User: The target is a phage tail protein, with this sequence: MFNLDNTLAKIVSCTNVSEKHGAERKPAITIGMSVVVGGDVLGEFDPALRAMLYRKPQPKPGELPMEHDGLTELRFPFMCNLAWDRKYEGYLLRFHIGATGTEDVLLAECGLKDIRFTTQEGGSVGVHFKITAHPKDEADHGKIATRLQQEIGITLTAPDNYVDPDLFGGDHTDVDDEDRDPFAGSDLAREAQ

The starting design is a 63-residue minibinder: DEHMLANLRIPKDPTARDKLRNFVNHFLSFPDLVKGIIVYDLSDDDPKVPYYDYLVVATLRDQ

Co-folded model of the target and the binder:
């Protein structure tokens, strides 16, 4: 399934919504994002999709034979976009904020929708999508909203790519996970001396 | 109701018919992915639609 690992994304929109949940209204946001990634990502949506949109460049008479070139030439440069109207649920979205990871925003049980592809010469693809999410507080919401029209690293994890089945339903406290963090260093132990 | 749509606007050009043929033949070579193709032929329209010879909508199968 489609996933992104520490990929630079542009936040294109951030819209507040109010969801009705029984008798209560629950705050939510819809985050529009865009990434440019290698065209092999298209295979995560359908195995035939990349070959439908891209081809191998053919050497012209008098040109040297190229080594193994992937699917890098657009078949249809005049194509505007491709709308992918399938919706997905259960995504995990992390915004990488700061150098240490302690300020990261983690959003569980995200919806992924309004997916569109824009093909690019050279074999890259623009992937544009919307995430429906429920930030835990206004601080997390503010970290996202203040980065509108800016680029930020994200990790987007599909539900089928989980190694740990607790990630969706877990209310894990992560207070004791710092021992192996290569960035944090373990100097936070303040002993009651 | 899921609609997976590729939208193409083939510009007015002496090669526009060849571009259309290449697109249609190529997309139809993927019968498990392509549901259908609709072509709007604007090549004989008056100057009110001067930018495109063809508007093409390919619908993909929901798998």
């Amino acid at each position: 399934m489609f996933n992104l690992d520490n990929t630079l994304a542009k936040i294109v929109s951030c819209t507040n919504v109010s969801e009705k949940h029984g008798a209560e209204r629950k705050p939510a946001i819809t985050i529009g994002m865009s990434v440019v990634v290698g065209g092999d990502v298209l295979g995560e949506f359908d195995p035939a999709l990349r070959a439908m949109l891209y081809r191998k460049p053919q050497p012209k008479p008098g040109e040297l034979p190229m080594e193994h070139d992937g699917l890098t030439e657009l078949r249809f440069p005049f194509m505007c976009n491709l709308a992918w109207d399938r919706k997905y649920e259960g995504y995990l979205l992390r915004f990488h904020i700061g150098a240490t990871g302690t300020e990261d925003v983690l959003l569980a049980e995200c919806g992924l929708k309004d997916i569109r592809f824009t093909t690019q010469e050279g074999g890259s693809v623009g992937v544009h999508f919307k995430i429906t999410a429920h930030p835990k507080d206004e601080a997390d919401h503010g970290k996202i909203a203040t980065r509108l029209q800016q680029e930020i690293g994200i990790t987007l994890t599909a539900p089928d790519n989980y190694v740990d089945p607790d990630l969706f339903g877990g209310d894990h406290t992560d207070v004791d996970d710092e021992d192996r963090d290569p960035f944090a260093g373990s100097d936070l132990a303040r002993e009651a001396q | 109701d899921e609609h997976m749509l590729a939208n193409l606007r083939i510009p007015k050009d002496p090669t526009a018919r060849d571009k259309l043929r290449n697109f249609v033949n190529h997309f139809l070579s993927f019968p498990d992915l392509v549901k259908g193709i609709i072509v709007y032929d604007l090549s004989d329209d008056d100057p009110k639609v001067p930018y495109y010879d063809y508007l093409v909508v390919a619908t993909l199968r929901d798998q």

How does it sit on the target?

Expert: The binder's first strand pairs with a target strand, with backbone hydrogen bonds from Leu5 to target Ala83 and from Asn7 to target Asn81. Binder Leu8, Ile10, Pro11 and Lys19 gather around target Phe78. From the binder's helix, Phe23, His26 and Phe27 meet target Phe76, and the latter two join Phe30, Leu33 and Leu60 around target Met52. All structures here, and all gains, losses and neutral effects, are computed rather than measured.

User: With that design as the reference, what does the binder edit Glu2→Gln do?

Expert: It is predicted to be damaging. Glu2, on the first strand, only grazes target Asp85, and the mutant has no reliable pose. So faint a contact does not explain the loss.

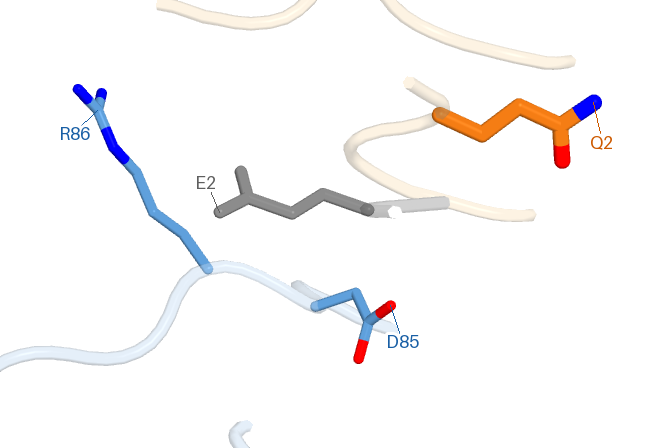
Glu2→Gln overlaid on the reference pose, with the old side chain gray, the new one orange, and target Asp85 and Arg86 blue. In every panel, a dashed line is a polar contact in that particular model; a bond that most other predictions lack is treated as absent in the text.

User: What about Phe30→Tyr?

Expert: This edit is predicted to be tolerated. Either ring at this loop position rests on target Ala48 and Met52, so the added hydroxyl seems to matter little. The reference keeps Phe30.

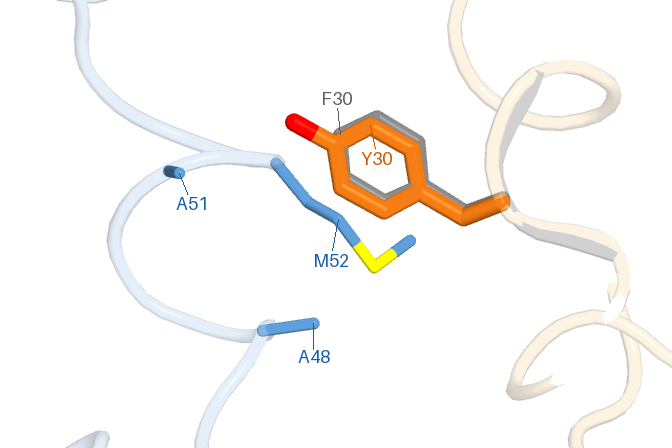
Phe30→Tyr beside target Ala48, Ala51 and Met52.

User: And Arg17→Asp?

Expert: Predicted binding is about the same, and Arg17 stays. Neither side chain at this helix position makes lasting contact with the target. The backbone bond from binder Leu5 to target Ala83 disappears, at no evident cost.

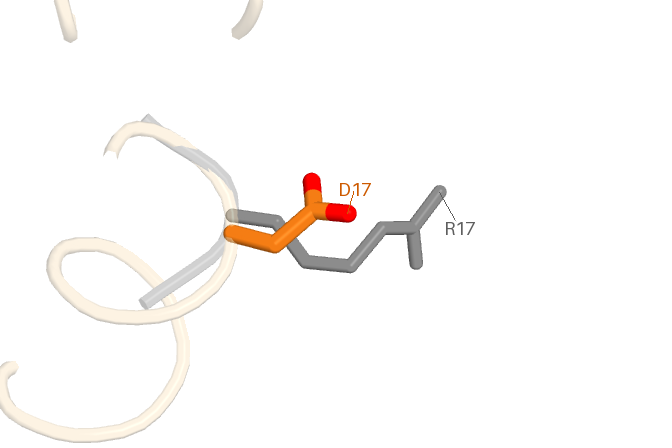
Arg17→Asp, with no target residue near enough to draw.

User: How does His26→Phe fare?

Expert: Predicted binding is weaker. His26 lies against target Met52, Arg75 and Phe76, and hydrogen-bonds to Arg75 and the Met52 backbone. A phenyl ring cannot form those bonds, which may matter in this setting, though the mutant cannot be placed with confidence.

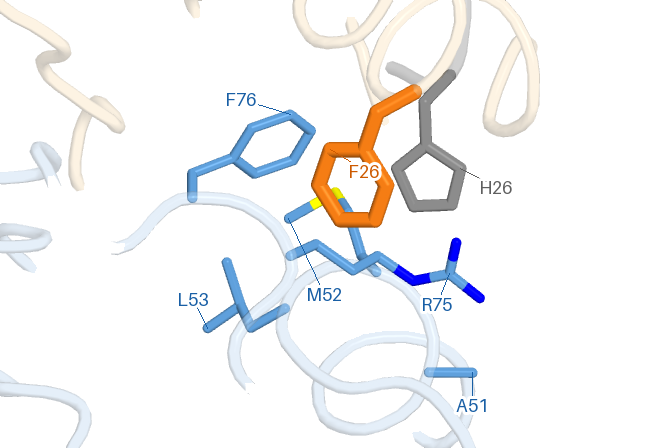
His26→Phe overlaid on the reference pose near target Met52, Arg75 and Phe76.

User: What happens with Leu33→Phe?

Expert: The edit is predicted to be damaging. Leu33 reaches from a loop to target Asp46, Leu49 and Met52. A bulky ring may fit poorly there, but the mutant's pose is uncertain.

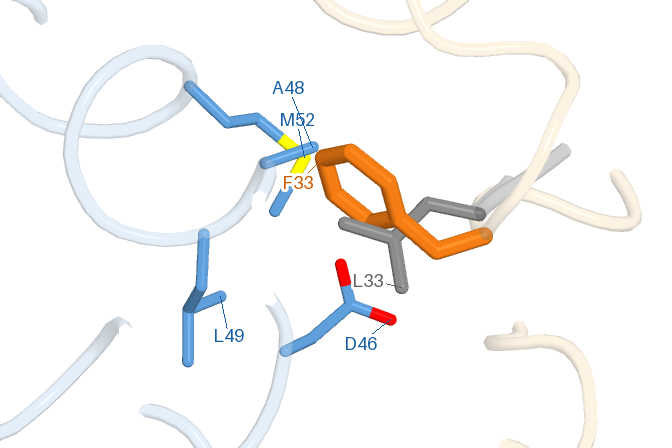
Leu33→Phe overlaid on the reference pose near target Asp46, Leu49 and Met52.

User: What about Glu2→Lys, Leu8→Ile and Phe27→His together?

Expert: This mutant has weaker predicted binding and no dependable pose. In the reference, Glu2 brushes target Asp85, Leu8 touches target Phe78 and Met79, and Phe27 covers target Met52 and Phe76. Polar histidine may suit that greasy patch less well, but no single edit can be blamed.

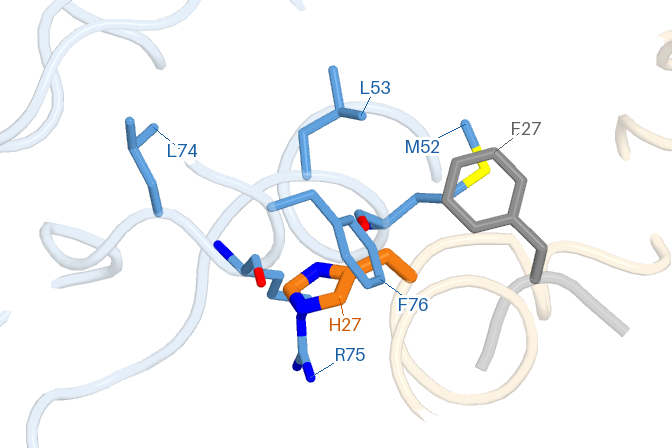
Phe27→His overlaid on the reference pose near target Met52, Leu53 and Phe76.

User: And His26→Met?

Expert: It is predicted to be damaging. Methionine could offer nonpolar contact, but lacks histidine's ring and its means of hydrogen bonding to target Met52 and Arg75. Without a reliable pose, that explanation remains an inference.

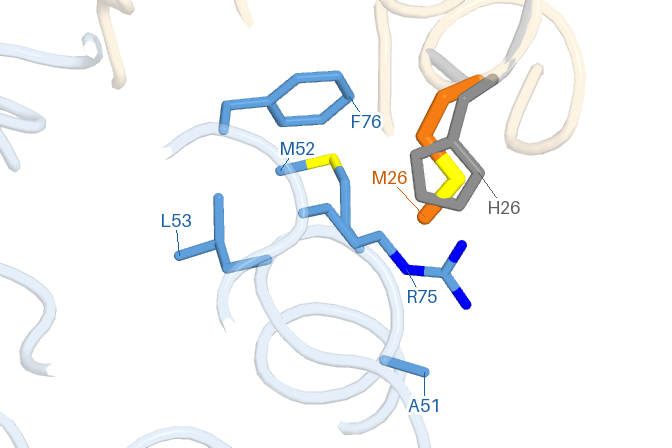
His26→Met overlaid on the reference pose near target Met52, Arg75 and Phe76.

User: What does Gln63→Asp do?

Expert: It is predicted to be tolerated, and is not carried forward. The terminal Gln63 just skims target Arg86. Aspartate could in principle pair with that arginine, but the pose is too uncertain to tell.

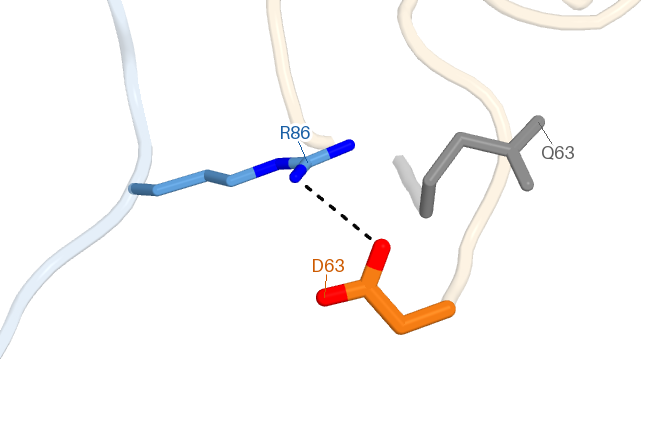
Gln63→Asp beside target Arg86.

User: How about Arg9→Trp, Lys19→Arg and Leu33→Tyr?

Expert: Together they weaken predicted binding. In the reference, Arg9 leans on target Cys80, Lys19 on target Phe78, and Leu33 on target Asp46, Leu49 and Met52. The new contacts are unresolved. An aromatic ring at binder position 33 again accompanies a loss, although the other edits may contribute.

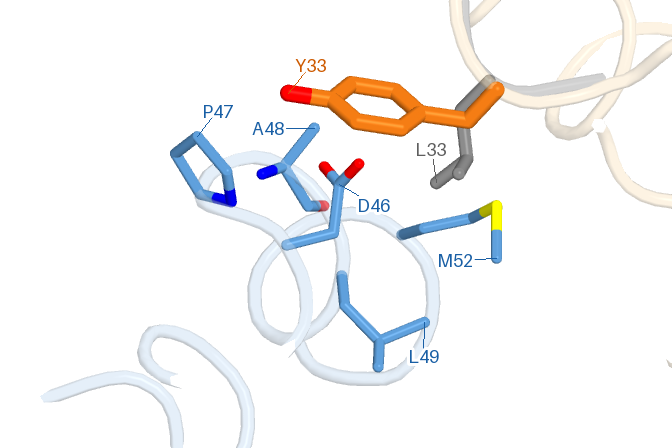
Leu33→Tyr overlaid on the reference pose near target Asp46, Leu49 and Met52.

User: And Leu5→Arg, Asn25→Asp and His26→Phe?

Expert: The combination is predicted to be damaging, and its pose is unclear. Leu5 bonds to target Ala83 through its backbone, while Asn25, on the helix, has no stable target contact. His26→Phe is unfavorable alone and could account for the loss.

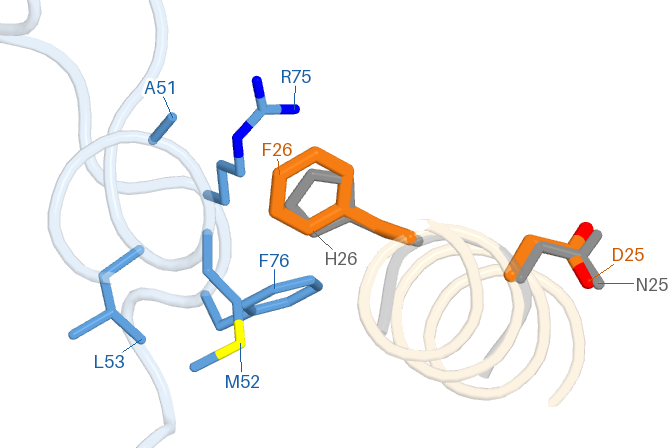
His26→Phe and Asn25→Asp overlaid on the reference pose, with target Met52, Arg75 and Phe76.

User: What about Leu5→Glu, His26→Phe and Pro50→Lys?

Expert: Predicted binding is weaker, with no trustworthy pose. Binder Pro50 sits in a loop without steady target contact, and glutamate could in principle keep Leu5's backbone bond. Losing the histidine is again a plausible cause, but the effects cannot be separated.

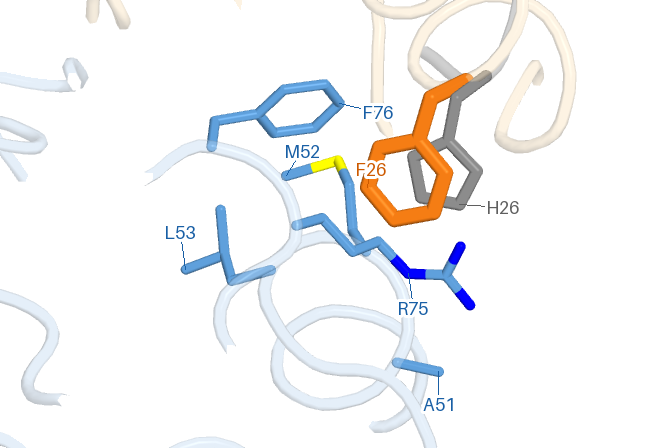
His26→Phe overlaid on the reference pose beside target Met52, Arg75 and Phe76.

User: How do Leu5→Arg, His26→Tyr and Pro47→Glu fare?

Expert: They are predicted to be damaging as a set. Binder Pro47 is another loop residue with no lasting target contact, and Leu5 pairs through its backbone. The larger tyrosine may not reproduce histidine's fit against target Met52 and Arg75, though the mutant's contacts are unknown.

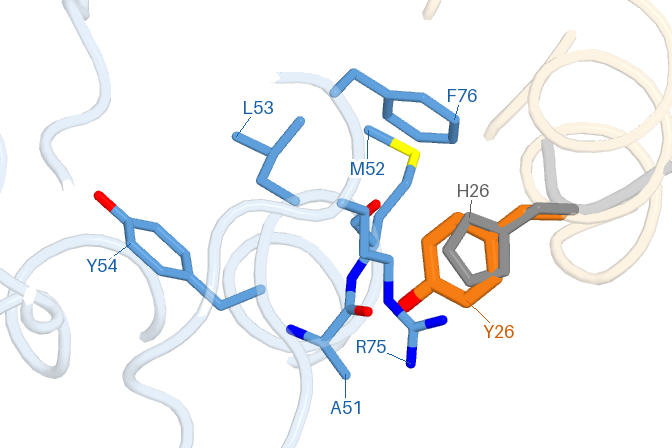
His26→Tyr overlaid on the reference pose near target Met52, Tyr54, Arg75 and Phe76.

User: And Phe23→Ile?

Expert: Weaker binding is predicted. Phe23 rests against target Phe76, and the shorter, branched isoleucine may not reach that ring as well. No reliable pose is available to confirm this.

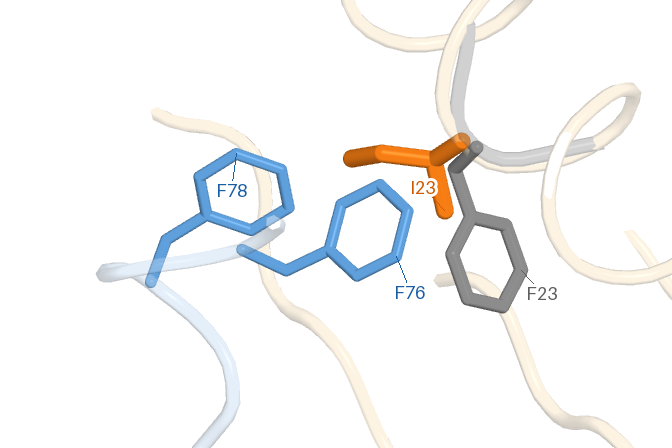
Phe23→Ile overlaid on the reference pose near target Phe76 and Phe78.

User: What happens with Arg9→Tyr, Phe27→Trp and Phe30→Gln?

Expert: This mutant is predicted to be damaging and cannot be placed reliably. The edits alter the contact with target Cys80, enlarge the ring on target Met52 and Phe76, and put a polar group where a ring covers target Ala48 and Met52. Disturbed packing around that methionine is one possible cause.

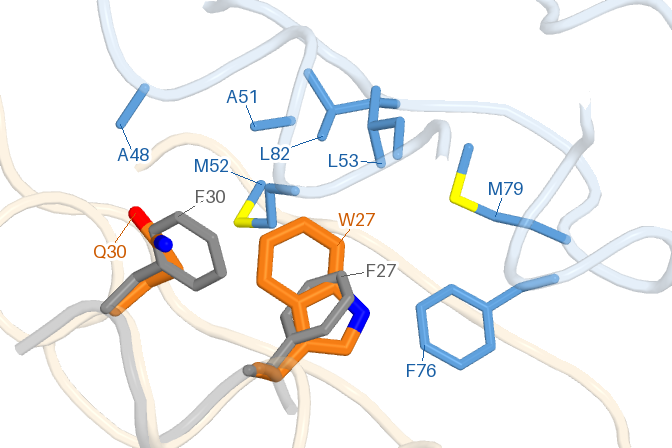
Phe30→Gln and Phe27→Trp overlaid on the reference pose near target Ala48, Met52 and Phe76.

User: What about Leu8→Val, Phe23→Met and His26→Phe?

Expert: They are predicted to be tolerated, so the starting design remains the reference. Val8 still touches target Phe78 and Met79, and Met23 reaches target Phe78 as well as Phe76. Phe26 keeps histidine's packing partners without its hydrogen bonds. Since His26→Phe is unfavorable alone, one or both companion edits apparently compensate.

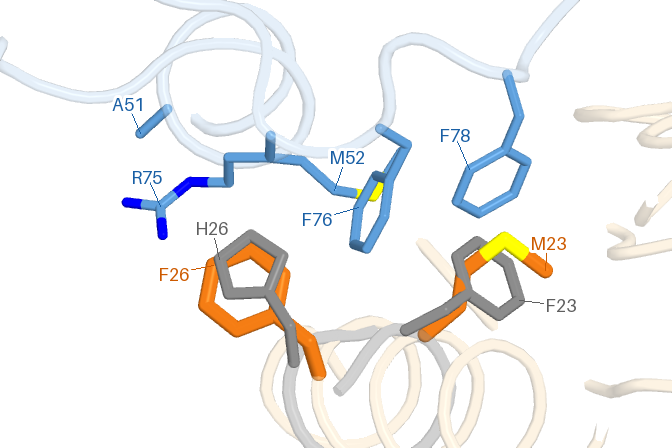
His26→Phe and Phe23→Met beside target Met52, Arg75, Phe76 and Phe78.

User: And Leu5→Arg, Lys19→Asp and Leu33→Asn?

Expert: Predicted binding is much stronger, and this mutant becomes the reference. Arg5 keeps the backbone bond to target Ala83, packs against that residue and forms a salt bridge with target Asp85. Asp19 touches target Phe78 as lysine does, while Asn33 gives up leucine's contacts.

More of the first strand engages: Glu2 forms a salt bridge with target Arg86, His3 pairs with the backbone of target Asp85, and Met4 meets target Leu82. This plausibly outweighs losing His26's bond to target Arg75 and Phe27's contact with target Phe76, though no edit can take sole credit.

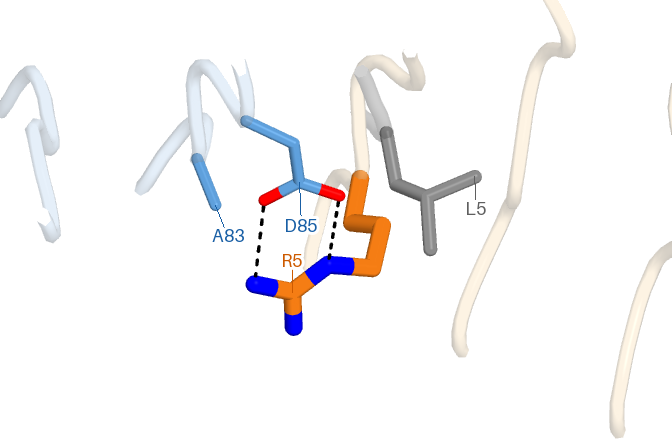
Leu5→Arg beside target Ala83 and Asp85.

User: What does Asn33→Leu do to this reference?

Expert: It is predicted to be advantageous and is carried forward. Where asparagine has no steady partner, the restored leucine lies against target Asp46 and Trp84, whose ring probably suits a nonpolar neighbor. His26 regains its hydrogen bond to target Arg75, although binder His3, Phe27 and Phe30 lose packing against target Asp85, Leu82 and Asp46, respectively.

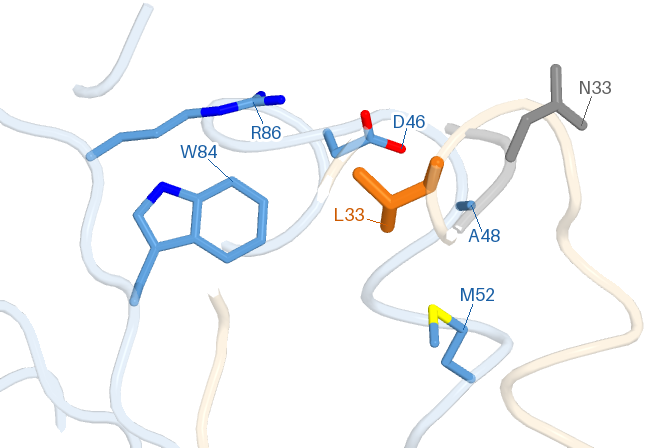
Asn33→Leu with target Asp46, Met52 and Trp84.

User: How about Leu8→Ile, Asp19→Asn and Leu60→Met?

Expert: Predicted binding is essentially unchanged, and the reference stands. Each replacement keeps its predecessor's partners: target Phe78 and Met79 for Ile8, target Phe78 for Asn19, and target Trp84 and Arg86 for Met60 on the third strand. Arg5 loses its packing against target Ala83 without apparent penalty.

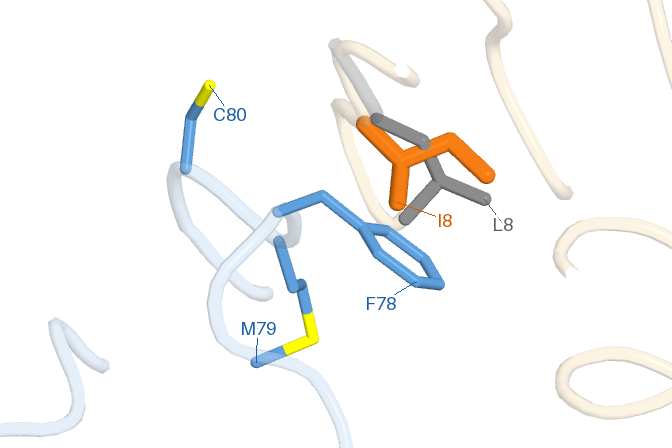
Leu8→Ile beside target Phe78, Met79 and Cys80.

User: Which design comes out best overall?

Expert: The one carrying Leu5→Arg and Lys19→Asp: DEHMRANLRIPKDPTARDDLRNFVNHFLSFPDLVKGIIVYDLSDDDPKVPYYDYLVVATLRDQ

Its modelled interface is confident, and its predicted binding is far stronger than the starting design's. Neither edit appears alone, so the credit belongs to the pair.

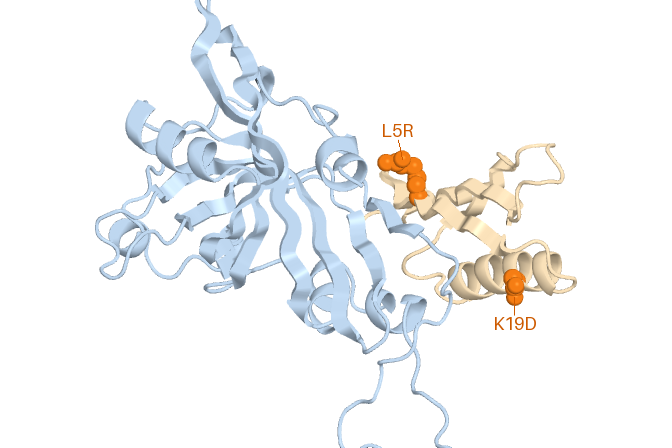
The final complex, with the target pale blue, the binder pale orange, and the side chains from Leu5→Arg and Lys19→Asp as orange spheres.

User: What does this target want from a binder?

Expert: The predictions favor extended strand pairing, with the backbone of binder residues 3, 5, 7 and 9 bonded along the target from Asp85 to Phe78. Complementary charges accompany it: Arg5 faces target Asp85, and Glu2 faces target Arg86. Arg5 is favored alongside Asp19, where asparagine also seems acceptable, but it does not rescue the mutants that replace His26.

They also favor nonpolar side chains at binder positions 4, 8, 10, 23, 27, 30, 33 and 60, covering target Met52, Phe76, Phe78, Met79 and Trp84, with His26 supplying both packing and hydrogen bonds. Tyrosine is tolerated at 30, as are conservative changes at 8 and 60 in combination.

On the starting design, the predictions argue against glutamine at 2, isoleucine at 23, an aromatic ring at 33 and replacing His26 alone. With Arg5 and Asp19 in place, they prefer leucine to polar asparagine at 33.